Mutating a minibinder against a gp53-like domain

A tryptophan sits on a strand near the start of the target, a gp53-like domain-containing protein from Enterobacteriaceae. An 88-residue minibinder pairs its own strand with this one and lays three helices over the largely hydrophobic surface alongside. All structures and binding outcomes here are computer predictions, not measurements.

Target sequence: MLIMQWGKVSVSAPLNSGSAVKGYDGVTSFSYPIAFPNAALVINATPMDSGETLVETATANINGKATATVRVGGVAIKADPSVTADLQATVFILGY

Starting binder: NDLLDNVIIIGPPDPFKSKKLKEKHEKHMKKMQKEIQGKSELEILKIFLKGFQEQLAEAIEDGEEDEPFVQQLRQMIAKLQQRIAAMQ

Backbone model:
């Protein structure tokens, strides 16, 4: 049985202001709506709902049949960036 | 149970705003479900790549390339190409 699962993740991340490049980095677990019976095969995370002043990235790694790790980041390009940001990504995972 | 032979799409909200795009996607997924039986992981990934490339071409022809799901198709095609290349 081929299973496609879709979701959105949101992670609240504090501003990393201790480096030369200010930005946000958030990591969250995406629990699939159902566990794959056999295997999760391919995953993609796409950053979405980027702030007007962020350069956003998203990556994902399959942990197993039930969860994946999603990392969302953003480079702040605003002179006075917020102390926190809500980073979002859409996640698309295919398996069986 | 009808779902035993079919593709399951799970996630809130439904990723499709276009009924036409959704129906074509389901048709392609049912075709791929039959094609992947008994195949190696590499062969399965190649079947997914071909099927998603066909879906993308149809969505562009139908003027639906701005649908949110089409962005996912483009990204998944790139991921599949990268992973297949790494396995060869």
């Amino acid at each position: 049985m081929l299973i496609m699962q879709w979701g959105k993740v949101s992670v609240s991340a504090p501003l990393n202001s201790g480096s030369a490049v200010k930005g946000y980095d958030g990591v969250t677990s995406f629990s699939y709506p159902i566990a794959f019976p056999n295997a999760a095969l391919v995953i993609n995370a796409t950053p979405m709902d980027s702030g007007e002043t962020l350069v956003e990235t998203a990556t994902a790694n399959i942990n197993g049949k039930a969860t994946a790790t999603v990392r969302v980041g953003g480079v702040a390009i605003k002179a006075d960036p917020s102390v926190t940001a809500d980073l979002q990504a859409t996640v698309f995972i295919l398996g069986y | 149970n009808d779902l035993l032979d079919n593709v399951i799409i799970i996630g809130p909200p439904d990723p499709f705003k276009s009924k036409k795009l959704k129906e074509k996607h389901e048709k392609h997924m049912k075709k791929m479900q039959k094609e992947i039986q008994g195949k190696s992981e590499l062969e399965i990934l190649k079947i997914f790549l071909k099927g998603f490339q066909e879906q993308l071409a149809e969505a562009i022809e139908d003027g639906e390339e701005d649908e949110p799901f089409v962005q996912q198709l483009r990204q998944m095609i790139a991921k599949l190409q990268q992973r297949i290349a790494a396995m060869q």

Each design is made from the template, meaning the best binder so far. Residues belong to the binder unless marked as the target's.

1. Are F52Y and L80F together positive, negative or null for predicted affinity? Prediction: Null, most likely, and the template stays. In helix 2, Y52 rests on target L94 as phenylalanine does. In helix 3, F80 keeps leucine's contact with target V42 and also reaches target L94. Elsewhere, G11 gains a backbone hydrogen bond to target W6, and K79 meets target V42. The patch seems to accept larger side chains without rewarding them.

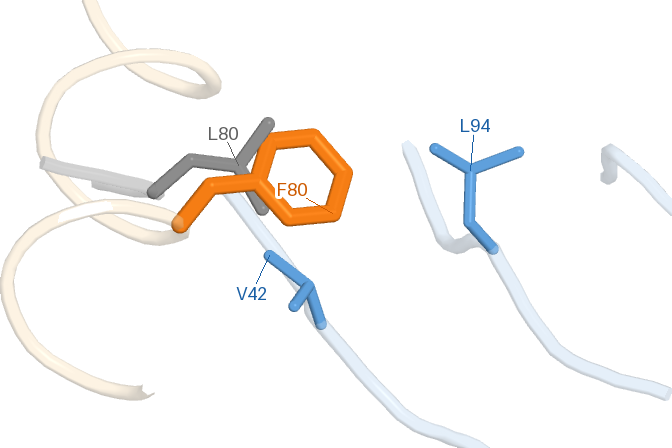
L80F beside target V42 and L94, with the old side chain gray, the new one orange and target residues blue. Here and below, any dashes link polar atoms that lie close in one sampled model; only those that persist from model to model count as bonds in the text.

2. How does modelled binding shift, if at all, with Q72N and K79Q? Prediction: It doesn't shift appreciably, so neither is kept. In helix 3, N72 stays against target F92 and adds hydrogen bonds to target N44 and T46. K79 leans on target N44, whereas Q79 only grazes that area. A gain may offset a loss, or both may matter little.

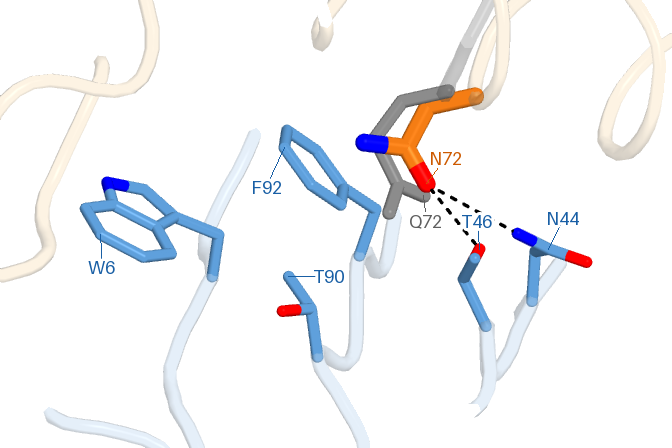
Q72N with target N44, T46 and F92.

3. Before I9F and F48K go on the order sheet, are they expected to hurt binding? Prediction: Yes, binding suffers, and the template stands. In the template, strand residue I9 touches target M4, while F48 in helix 2 sits among target L2, L41 and L94. The variant cannot be placed reliably on the target. Burying a charge among three leucines is a plausible cost, though the bulkier F9 may contribute.

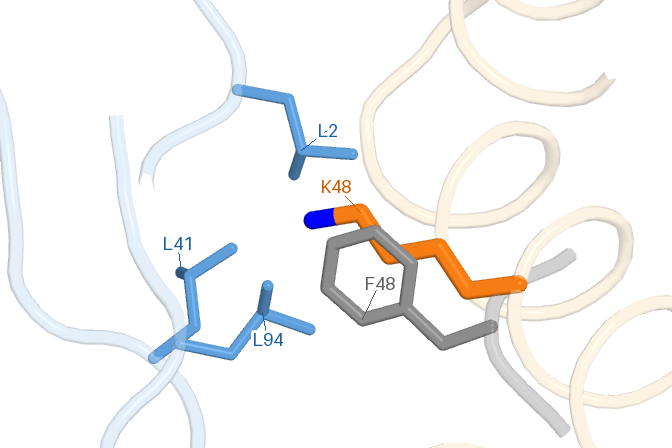
F48K with target L2, L41 and L94.

4. Would the design with E41R and R83K be preferred over the template? Prediction: No; neither binds better, and the template remains. Position 41 in helix 2 lies against target L41 with either charge, suggesting that the side chain's carbon stretch makes the contact. In helix 3, K83 preserves arginine's hydrogen bond to the backbone of target L41. New backbone hydrogen bonds from G11 and P13 to target W6, and a contact between Q75 and target T46, bring no evident benefit.

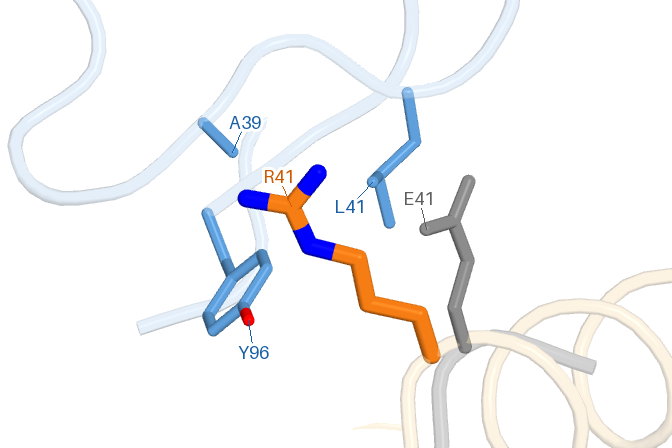
E41R with target A39, L41 and Y96.

5. Does Q71N rate as positive, negative or null for computed affinity? Prediction: Null, most likely, and it is set aside. This helix 3 position only brushes target T46, before and after. Shortening an amide side chain at the rim probably changes little that the target touches.

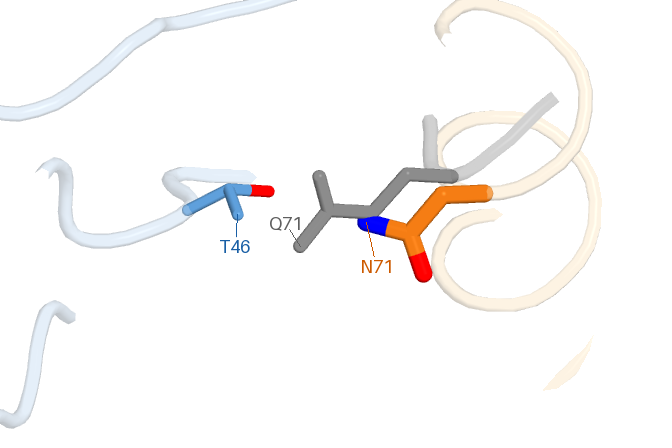
Q71N near target T46.

6. Which way, if any, does predicted binding move with I44V and R83W? Prediction: It shifts downward, so both are dropped. The template's I44, in helix 2, skims target L41, and R83 hydrogen-bonds to that residue's backbone. No dependable bound structure emerges for the variant. Rigid tryptophan may fail to make the bond that flexible arginine and lysine both manage, but the smaller valine could also be responsible.

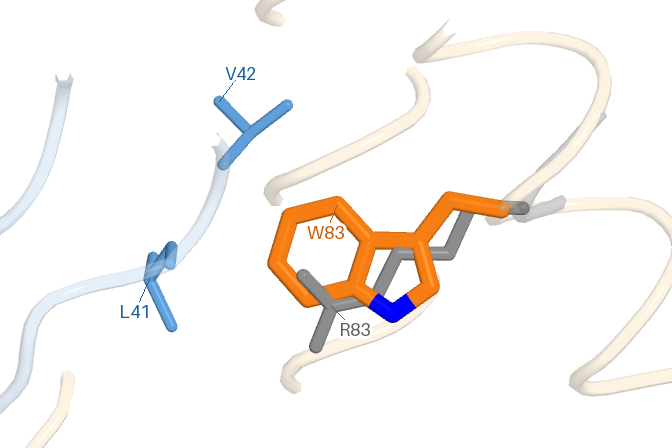
R83W overlaid on the template's pose, near target L41 and V42.

7. Would ordering Q33M with L80Y mean a loss of predicted binding? Prediction: Yes, binding suffers, and the template is unchanged. Q33 in helix 1 lies against target M1 and L2, and L80 against target V42; the variant's contacts are uncertain. Since phenylalanine is tolerated at 80 in design 1, tyrosine's hydroxyl may be unwelcome on this nonpolar patch. Losing the amide at 33 is another possible cause.

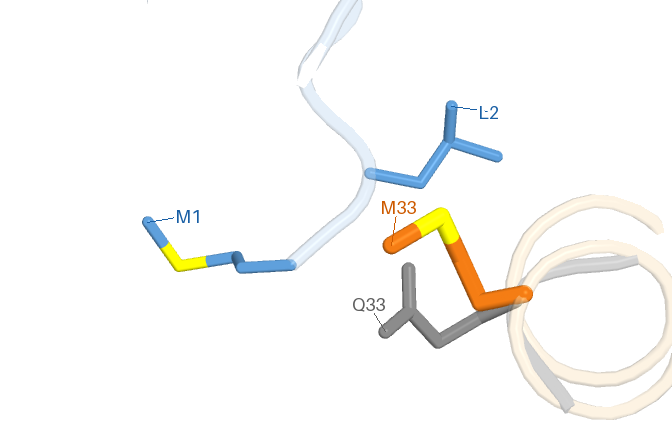
Q33M overlaid on the template's pose, beside target M1 and L2.

8. Is the design with M29V and Q33F a better choice than the template for engaging the target? Prediction: No, the template binds better and stays. Both positions are in helix 1, where M29 covers target L2 and Q33 meets target M1 and L2. The variant has no trustworthy placement. Valine is shorter than methionine and less suited to helices, while phenylalanine replaces a flexible polar group with a bulky ring, so either could spoil the fit.

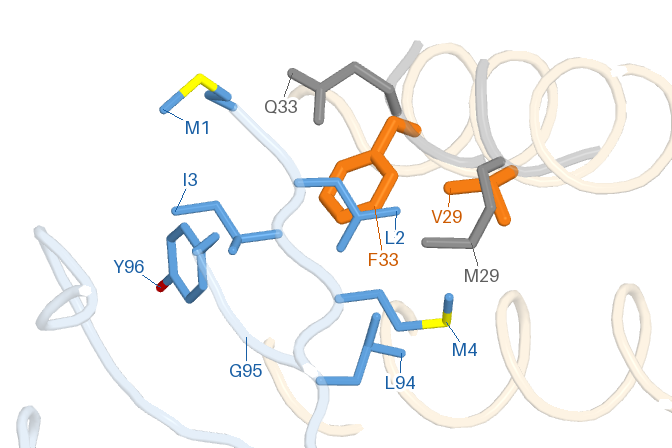
Q33F and M29V overlaid on the template's pose, with target residues including M1, L2 and M4.

9. Do E41F and I44A count as positive, negative or null for modelled affinity? Prediction: Negative, most likely, so neither is kept. In the template, E41 rests on target L41 and I44 lightly touches it. How the variant binds is unresolved. Alanine may remove useful hydrophobic bulk from helix 2, and a ring at 41 may fit less well than flexible glutamate or arginine.

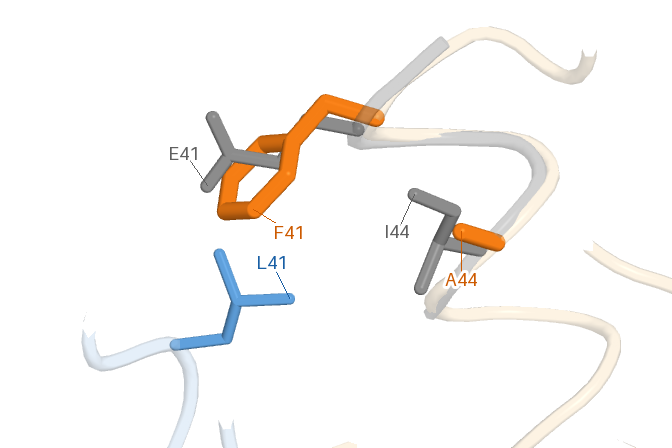
E41F and I44A overlaid on the template's pose, beside target L41.

10. How, if at all, do L4F and Q37E shift computed binding? Prediction: It shifts upward, and this design becomes the template. Both positions lie in loops. L4 grazes target M1, whereas F4 has no lasting target contact, and position 37 has none before or after. Elsewhere, M76 gains a contact with target L94. The binder may settle slightly differently, but contacts at the mutated positions do not explain the improvement.

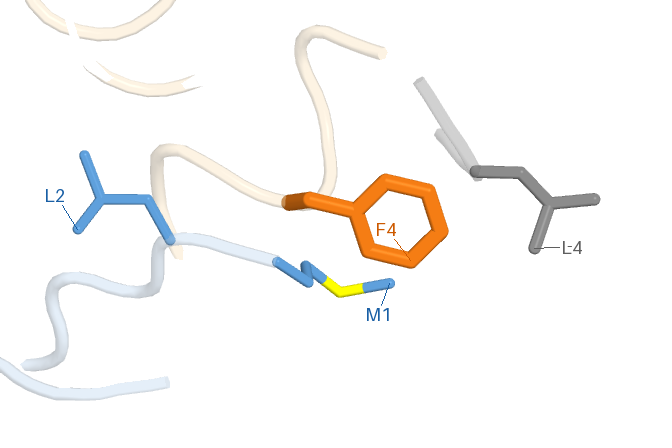
L4F near target M1 and L2, with the previous binder overlaid on the new pose.

11. Before F4D is ordered, is it expected to harm binding? Prediction: No, it is essentially neutral, and F4 stays. Aspartate just brushes target M1, while phenylalanine has no consistent partner on the target. That such different side chains fare alike suggests the previous gain does not depend on a ring in this loop.

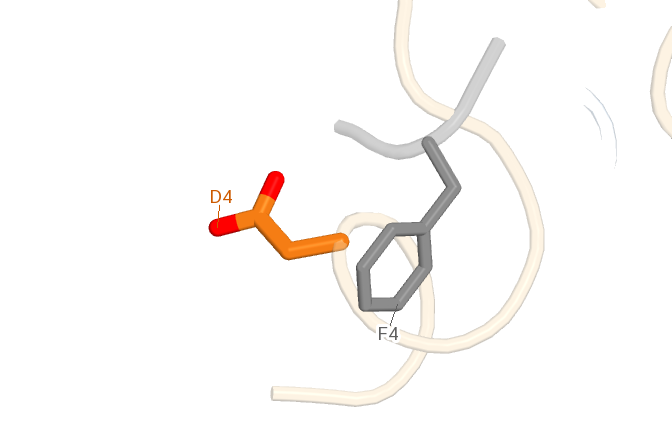
F4D, with the template overlaid on the new pose and no target residue close enough to draw.

12. Would a design carrying I8V and Q72I be favored over the template? Prediction: No, the template binds better and is retained. In the strand, V8 forms a backbone hydrogen bond with target M4, where this template's I8 has no stable contact. I72 still touches target F92 but cannot make the hydrogen bonds that Q72 now forms with target N44 and T46. F69 also loses its contact with target F92. Losing the amide is a plausible cause, consistent with asparagine being tolerated in design 2, though the two mutations are not separated.

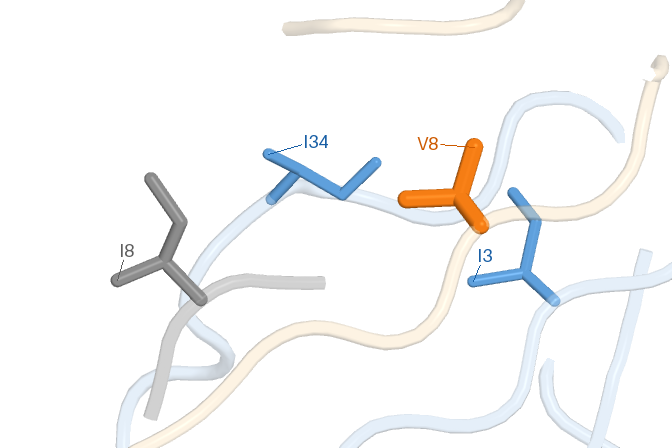
I8V near target I3 and I34, with the template overlaid on the new pose.

13. Is the pair F4Y and I44V positive, negative or null for predicted affinity? Prediction: Negative, most likely, and both are discarded. In this template F4 makes no steady contact, while I44 nestles against target L41 and Y96. The variant's position on the target is uncertain. Every design that shortens I44 has fared worse, which hints that its bulk matters, although each carries a second mutation.

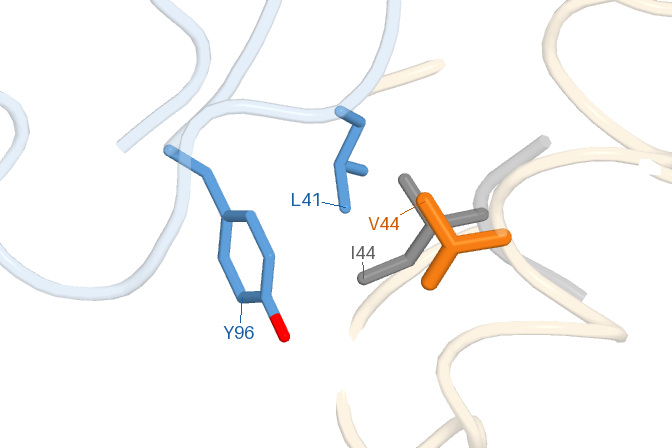
I44V with target L41 and Y96.

14. What shift in modelled binding, if any, comes with F4W and M76E? Prediction: It shifts sharply downward, and the template holds. M76 in helix 3 lies across target V42 and L94, whereas F4 has no regular target partner. No reliable complex is found for the variant. Placing a carboxylate on that hydrophobic surface is the likelier cause, since it would give up water without gaining a charged partner. A cost from W4 cannot be excluded.

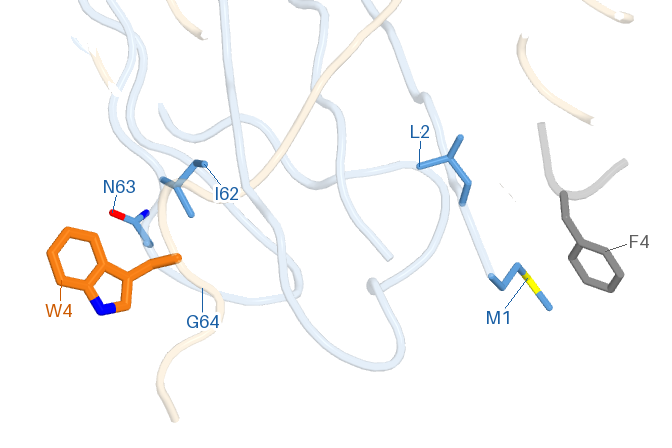
F4W overlaid on the template's pose, near target M1, L2, I62, N63 and G64.

15. If L45M goes on the order sheet, is binding expected to suffer? Prediction: No, it actually helps, and this design becomes the template. Both leucine and methionine at this helix 2 position press against target L41, and elsewhere M32 loses contact with target L2. The longer, unbranched methionine may mold itself better to the surface, though the contacts alone do not account for the gain.

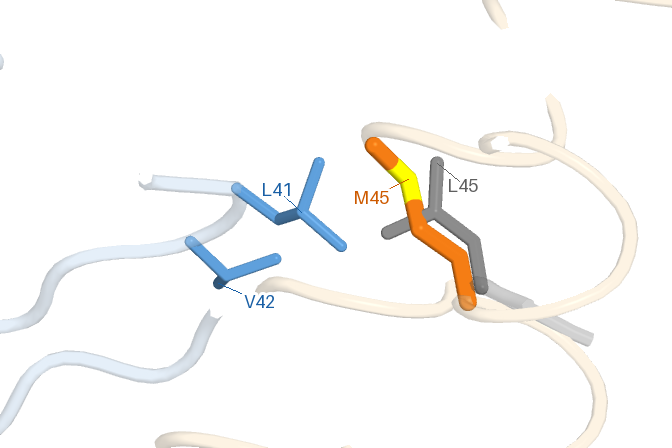
L45M with target L41 and V42.

16. Should the design with I9A and F48L be preferred for engaging the target? Prediction: No, the template binds better and is kept. I9 now rests on target W6, whereas A9 only skims target M4. L48 retains phenylalanine's contacts with target L2 and L94. Along the strand, I8 loses its backbone hydrogen bond with target L2 and its contact with target I34, and I10 parts from target Q5. A loosened strand may outweigh the new contacts of Q75 with target N44 and M76 with target I93, but either mutation could be responsible.

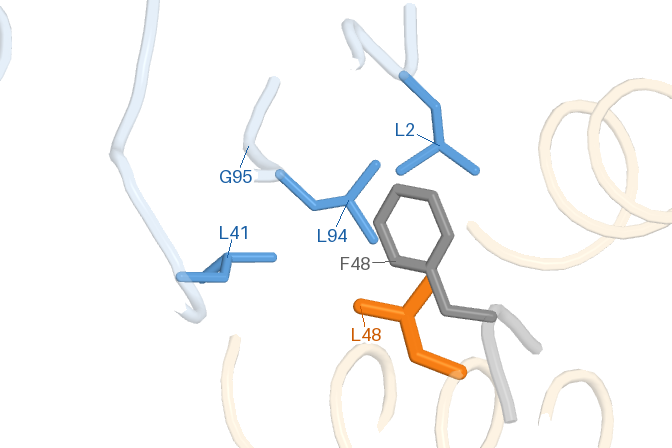
F48L with target L2, L41, L94 and G95.

17. How do P12E and Q75K rate for computed affinity: positive, negative or null? Prediction: Positive, most likely, and by a large margin, so both are carried forward. Loop position 12 only grazes target W6, G7 and K8 with either residue. In helix 3, K75 lies against target T46, giving up glutamine's hydrogen bonds to target N44 and T46. Elsewhere, F52 reaches target M4 and L80 reaches target L94, while G11 loses its backbone hydrogen bond to target W6. Closer seating of the helices on the hydrophobic surface may explain the gain, but neither mutation can be credited alone.

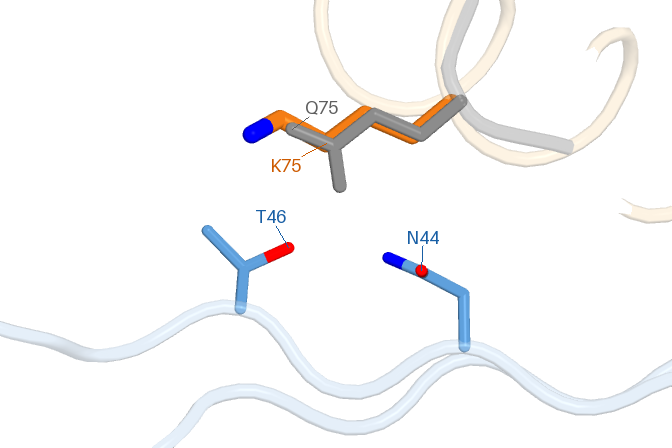
Q75K with target N44 and T46.

Design 17 is the best overall. It carries L4F, P12E, Q37E, L45M and Q75K, has a confidently modelled interface, and is predicted to bind far better than the starting binder.

Final binder: NDLFDNVIIIGEPDPFKSKKLKEKHEKHMKKMQKEIEGKSELEIMKIFLKGFQEQLAEAIEDGEEDEPFVQQLRKMIAKLQQRIAAMQ

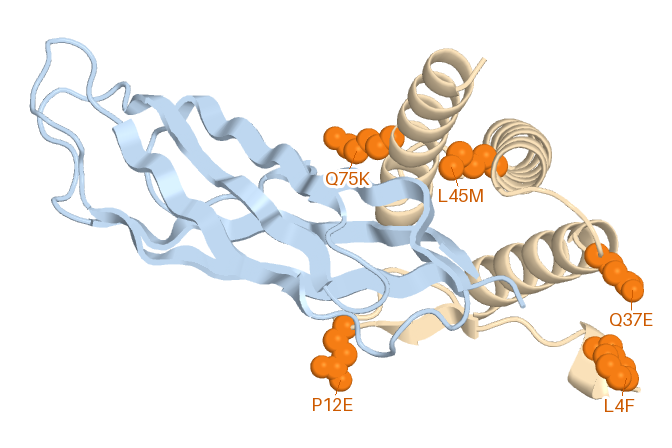
The final complex, with the target pale blue, the binder pale orange and side chains that differ from the start as orange spheres.

What does this target want from a binder? The predictions favor a strand whose I8 and I10 pair with the backbone of target L2, M4 and W6, with I9 and P15 against the tryptophan. Beside it, they favor substantial hydrophobic side chains: M29 and F48 on target L2, I44 and M45 on target L41, F52 and F69 on target M4, and M76 and L80 on target V42 and L94. Methionine at 45 is the only improvement traced to a single mutation.

At the rim, the predictions favor flexible polar residues: Q33 bonding to the backbone of target L2, an amide at 72 near target T46, and arginine or lysine at 83 for the backbone of target L41. E12 and K75 are favored as a pair, as are F4 and E37, although aspartate serves about as well at 4. The changes to avoid, all inferred from paired mutations, are charges at 48 or 76, smaller side chains at 9 or 44, nonpolar replacements at 33 or 72, and aromatic rings at 41 or 83.